# Designing a minibinder for a STAS/SEC14 domain-containing protein

The target is a STAS/SEC14 domain-containing protein from Cytophagales.

Target sequence: MERIYESKFQSYTLDQDKSYLQAHWSDESEMMVDQDFKDEMEAELKYVEAYKVTKYLIDTLKFGFVINPALQAWTDKHINKKLDELGLQKLAYIVSQDFISQLSIKQTMNESEKQNYETRFFTSLEEAEAWLFA

Starting binder: QPSPAQQLAREFLAELRRIQRRRGSSRRLRYRIQMLEEYEEEFDDGDEDDDDGNSFFFLFLLAVYRFIRKLMK

All structures and effects on binding described here are computer predictions, not measurements.

## Y39L and D51N

The binder's Tyr39, in helix 2, hydrogen-bonds to the target's Gln72 and Ile67 backbone, while its loop residue Asp51 forms a salt bridge with target Lys114. What happens when they become leucine and asparagine?

Predicted binding is weaker, so the starting design stays. Leu39 only grazes target Pro69, and Asn51 touches Lys114 without a salt bridge. Either loss of polar bonding could be responsible.

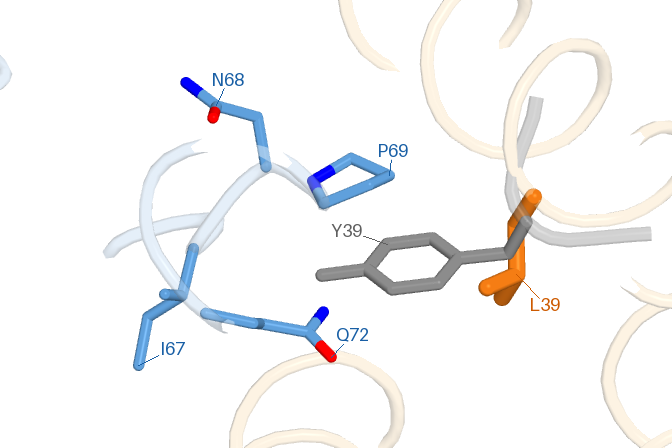
Y39L beside the target's Ile67, Asn68, Pro69 and Gln72, with the old side chain in gray, the new one in orange and target residues in blue. Dashes in these pictures mark polar contacts in a single prediction; only those that persist from model to model count as bonds in the text.

## L8P and R69K

Binder Leu8, in helix 1, rests against the target's Gln102 and Leu103, and binder Arg69, in helix 3, pairs with target Asp98. How do proline and lysine fare in their places?

Computed binding goes down, and both changes are dropped. Pro8 keeps only the Leu103 contact, and Lys69 finds no lasting partner. Proline may disturb the helix, but the missing salt bridge could matter as much.

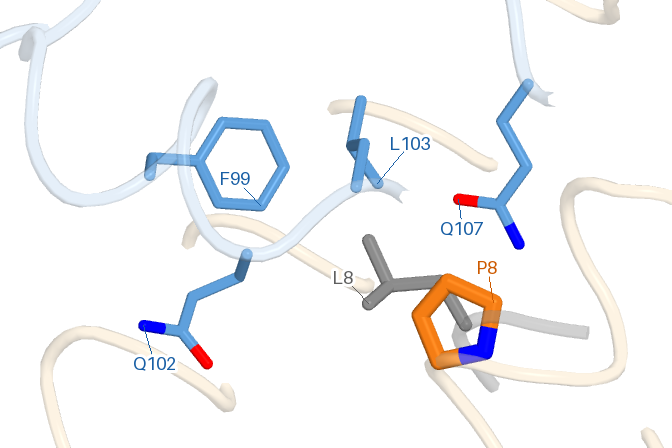
L8P with the target's Phe99, Gln102, Leu103 and Gln107.

## R66F

In the binder's helix 3, Arg66 forms a salt bridge with target Asp27 and hydrogen-bonds to the backbone of target Leu61. What does phenylalanine do here?

Predicted affinity falls sharply, and the change is discarded. The binder can no longer be placed reliably on the target. A nonpolar ring can make neither bond, which suggests that arginine is an anchor.

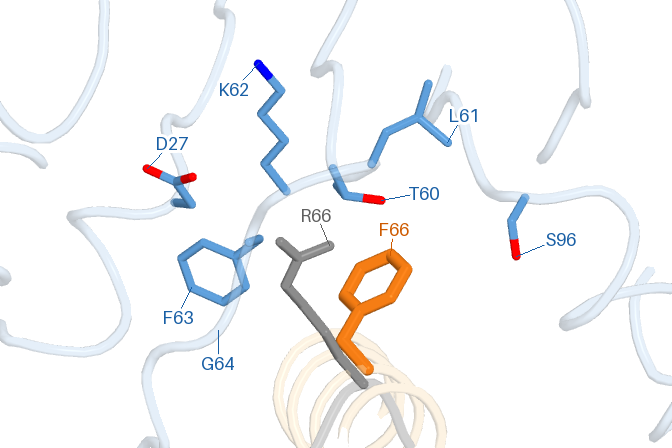
R66F among target residues including Asp27, Leu61 and Lys62.

## L8F

Binder Leu8 lies against the target's Gln102 and Leu103. What if it becomes a larger hydrophobic residue, phenylalanine?

This design is a far poorer predicted binder and is set aside. Its position on the target is uncertain, leaving no contacts to interpret. The ring may be too bulky for a spot that suits leucine.

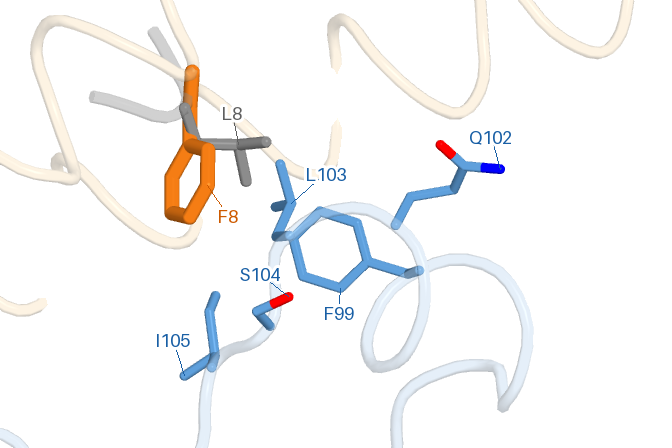
L8F near the target's Phe99, Gln102 and Leu103.

## L59F

The binder's Leu59, in helix 3, nestles among the target's Thr60, Phe63, Ile67 and Tyr93. How does phenylalanine compare?

Computed binding goes down steeply, so leucine stays. No trustworthy bound arrangement emerges. The pocket is largely hydrophobic but probably too tight for a rigid ring.

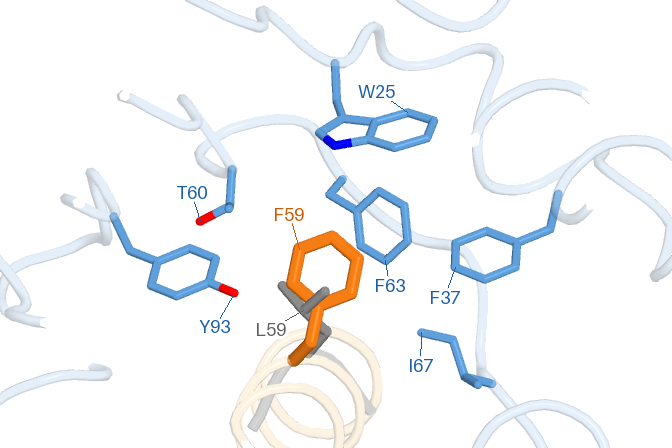
L59F among target residues including Thr60, Phe63, Ile67 and Tyr93.

## M35T

Met35, in the binder's helix 2, touches the target's Val66 and Asn68. What comes of shortening it to threonine?

Predicted binding is stronger, and this becomes the best design so far. Thr35 keeps both contacts, and binder Glu38 now reaches target Pro69. The shorter side chain may let the helix settle against this target loop.

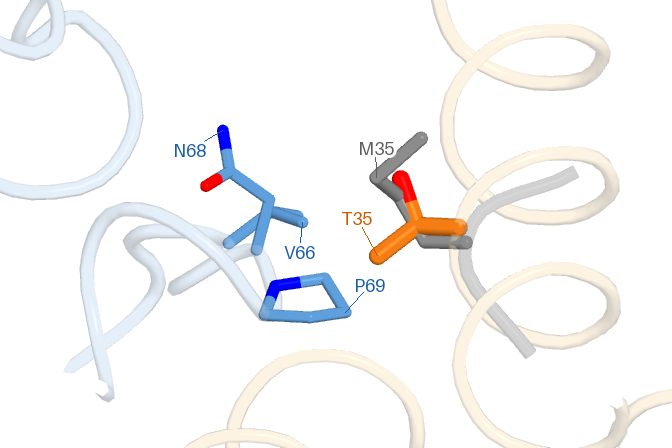
M35T beside the target's Val66, Asn68 and Pro69.

## K70R

Binder Lys70, in helix 3, forms a salt bridge with target Glu30. Does arginine make a difference?

Computed binding holds about level, so the design with M35T alone remains the reference. Arg70 makes the same bridge, and binder Arg32 also pairs with Glu30. Either positive side chain seems adequate at position 70.

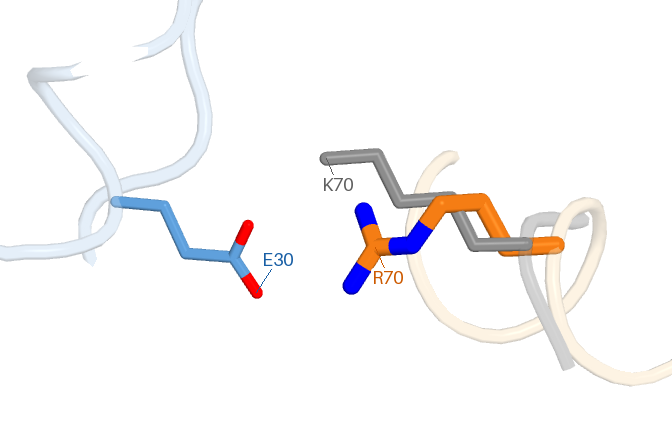
K70R with the target's Glu30.

## S55A and F58I

In the binder's helix 3, Ser55 touches target Tyr93, while Phe58 lies among the target's Val95, Phe99, Ile100, Leu103 and Phe121. What follows when they become alanine and isoleucine?

Predicted affinity rises, and both changes join M35T in the best design so far. Ala55 still meets Tyr93. Ile58 keeps Phe99, Leu103 and Phe121 and reaches the target's Ile105 and Met109, while binder Asn54 gains a hydrogen bond to target Gln72. Alanine favors helices and isoleucine may fit the hydrophobic patch better, but this step cannot separate their effects.

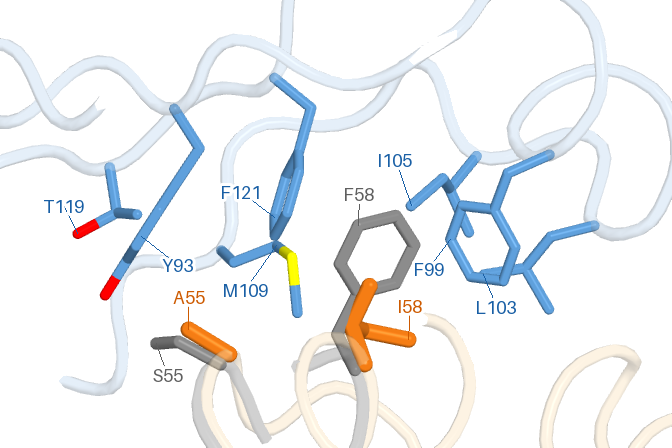
S55A and F58I with target residues including Tyr93, Phe99, Leu103, Met109 and Phe121.

## K70R with Ala55 and Ile58 in place

Binder Lys70 still pairs with target Glu30. How does arginine behave in the updated design?

Again, predicted binding is essentially unchanged, and lysine is retained. The salt bridge persists, so charge probably matters more than the group carrying it.

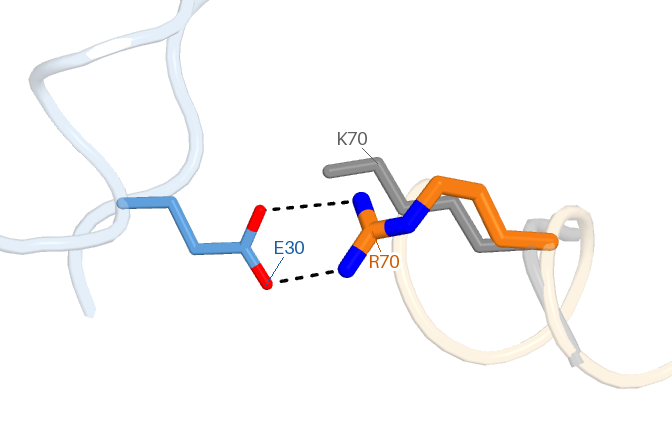
K70R and the target's Glu30.

## R28F and Y65H

Binder Arg28, in helix 2, pairs with target Glu30 and touches target Met31. Binder Tyr65, in helix 3, hydrogen-bonds to target Asp98 and lies against Phe99 and Gln102. What is the effect of phenylalanine and histidine, respectively?

Predicted affinity stays about the same, and neither change is kept. Phe28 gives up the salt bridge and just brushes Met31, while His65 hydrogen-bonds to both Asp98 and Gln102. Both changes may be harmless, or one may offset the other.

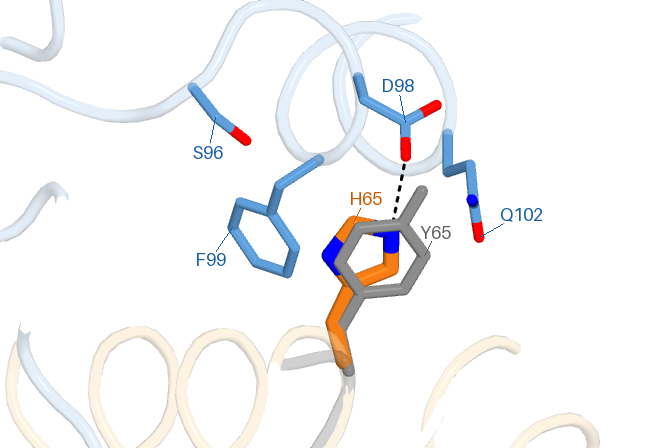
Y65H beside the target's Ser96, Asp98, Phe99 and Gln102.

## A5M

Ala5, in the binder's helix 1, makes only glancing contact with target Leu103. What does a longer methionine do?

Computed binding hardly moves, so alanine stays. Met5 settles against Leu103, but binder Ile58 loses touch with that residue and with target Ile105. One hydrophobic contact may simply replace another.

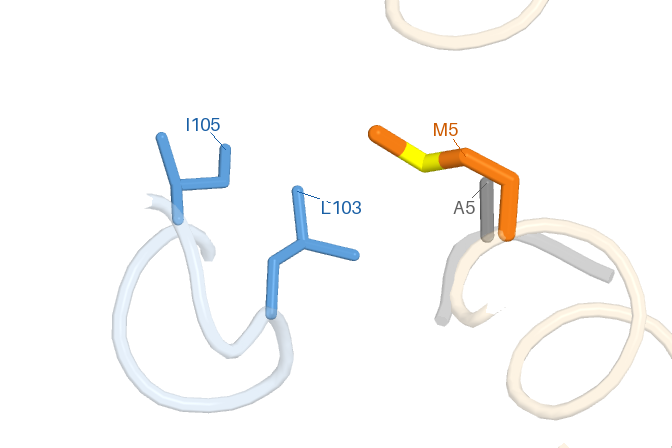
A5M near the target's Leu103 and Ile105.

## A5D and R32Y

Binder Ala5 sits at the edge of target Leu103, and binder Arg32, in helix 2, leans on target Val66. How do aspartate and tyrosine perform there?

The pair is computed to be strongly unfavorable and is dropped. Asp5 has no stable contact, Tyr32 still touches Val66, and binder Tyr65 loses its hydrogen bond to target Asp98. Adding a negative charge and removing a positive one may both suit this acidic target poorly, though neither change can be singled out.

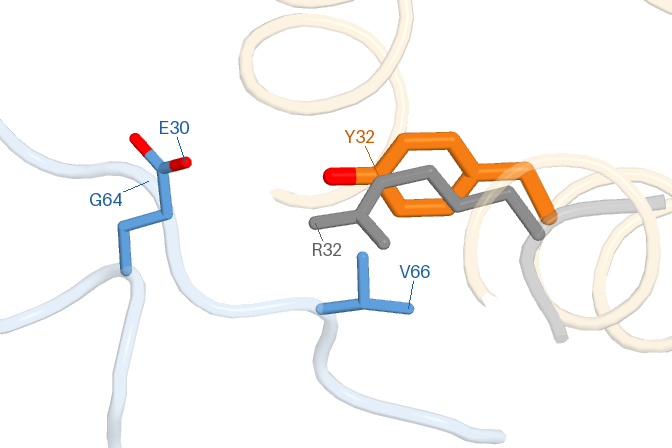
R32Y with the target's Glu30, Gly64 and Val66.

## F57R

The binder's Phe57, in helix 3, only skims target Gln72. What happens with arginine instead?

Predicted binding is weaker, so phenylalanine remains. Arg57 is equally peripheral, and binder Ile58 loses contact with target Ile105. These contacts explain little, and the ring may instead support the binder's own fold.

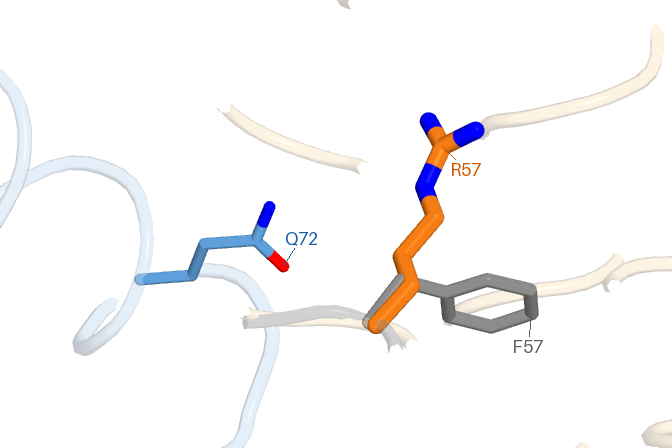
F57R beside the target's Gln72.

## F56H

Binder Phe56, in helix 3, rests on the target's Ile67, Gln72 and Thr75. How does a polar ring, histidine, compare?

Predicted affinity is much as before, and the change is not adopted. The binder shifts, with His56 touching the target's Met41 and Thr75 and hydrogen-bonding to its Glu44 and Asn80. The binder's Ala55 and Ile58 lose contact with the target's Tyr93 and Phe99, respectively, perhaps canceling the benefit of the new bonds.

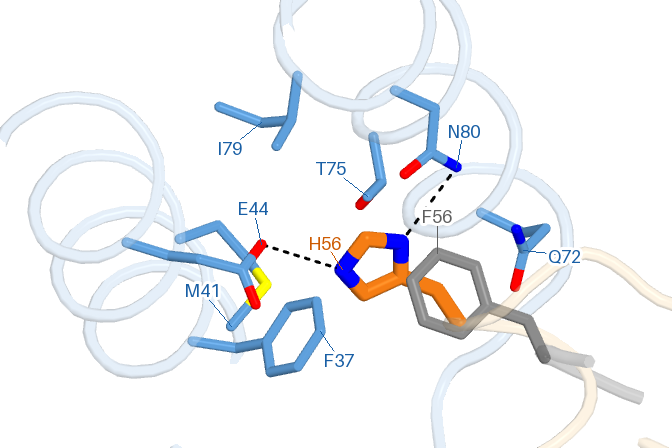
F56H among target residues including Met41, Glu44, Thr75 and Asn80.

## E38S

Glu38, in the binder's helix 2, touches target Pro69. What does a small, neutral serine do?

There is little change in computed binding, so glutamate stays. Ser38 also touches Pro69, suggesting that this contact needs neither length nor charge.

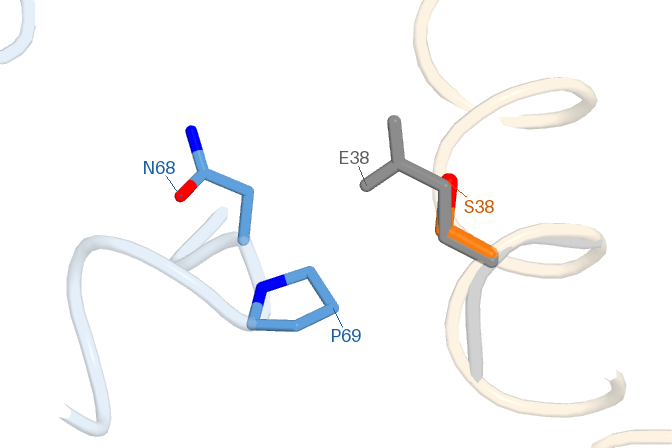
E38S with the target's Asn68 and Pro69.

## F56L

Binder Phe56 still lies against the target's Ile67, Gln72 and Thr75. What if it becomes leucine?

Computed binding goes up, making this the best design so far. Leu56 keeps Gln72 and Thr75, while binder Phe60 picks up Ile67. Binder Tyr39 gains a hydrogen bond to the backbone of target Asn68, and binder Asn54 switches from target Gln72 to Asp76. Since histidine brought no gain, a nonpolar side chain without a ring may be what lets the neighbors seat better.

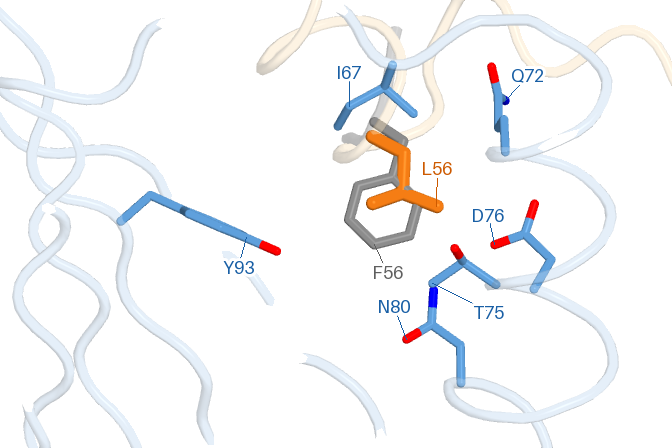
F56L among target residues including Ile67, Gln72, Thr75 and Asp76.

## E42L

The binder's Glu42, in helix 2, touches target Pro69. How does hydrophobic leucine fare against that proline?

Predicted binding is about equal, and the change is left out. Leu42 keeps the contact, while binder Tyr39 loses its bond to the target's Asn68 backbone. Extra hydrophobicity seems to offer little here.

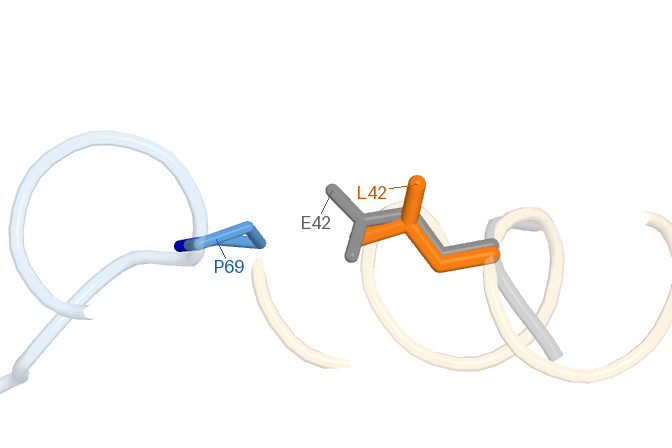
E42L beside the target's Pro69.

## The resulting design

The best design overall carries M35T, S55A, F56L and F58I. It is a far better predicted binder than the starting design, and its interface is modelled with confidence.

Final binder: QPSPAQQLAREFLAELRRIQRRRGSSRRLRYRIQTLEEYEEEFDDGDEDDDDGNALFILFLLAVYRFIRKLMK

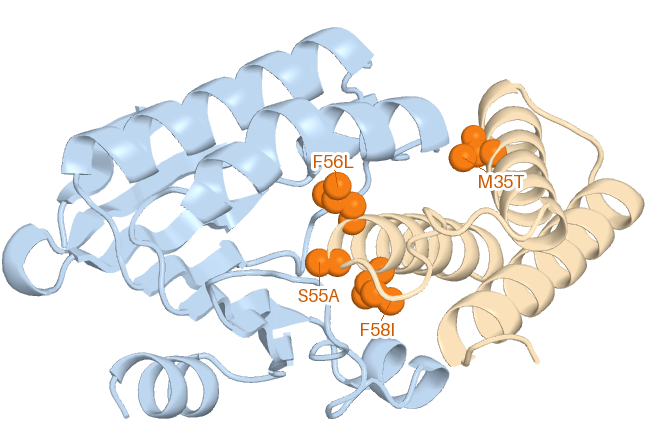
The whole final complex, with the target in pale blue, the binder in pale orange and the side chains that differ from the start as orange spheres.

## What this target wants from a binder

The predictions favor a hydrophobic face on the binder's helix 3, built largely from moderately sized side chains. Leu56 meets the target's Gln72 and Thr75, Ile58 its Phe99, Leu103 and Phe121, and Leu59 its Thr60, Phe63 and Tyr93. Ala55, introduced together with Ile58, also faces Tyr93.

Further along that helix, they favor positive charges opposite the target's acids: Arg66 for Asp27, Arg69 for Asp98, and lysine or arginine at 70 for Glu30. The evidence is clearest for Arg66, as Arg69 was only changed in a pair.

In helix 2, the favored design has a compact Thr35 against the target's Val66 and Asn68, with Tyr39 hydrogen-bonding nearby, while positions 38 and 42 appear tolerant. In helix 1, it keeps Leu8 against the target's Gln102 and Leu103.

The predictions argue most strongly against phenylalanine at binder positions 8, 59 and 66, and against combining A5D with R32Y. They also disfavor arginine at 57 and the pairs Y39L with D51N and L8P with R69K.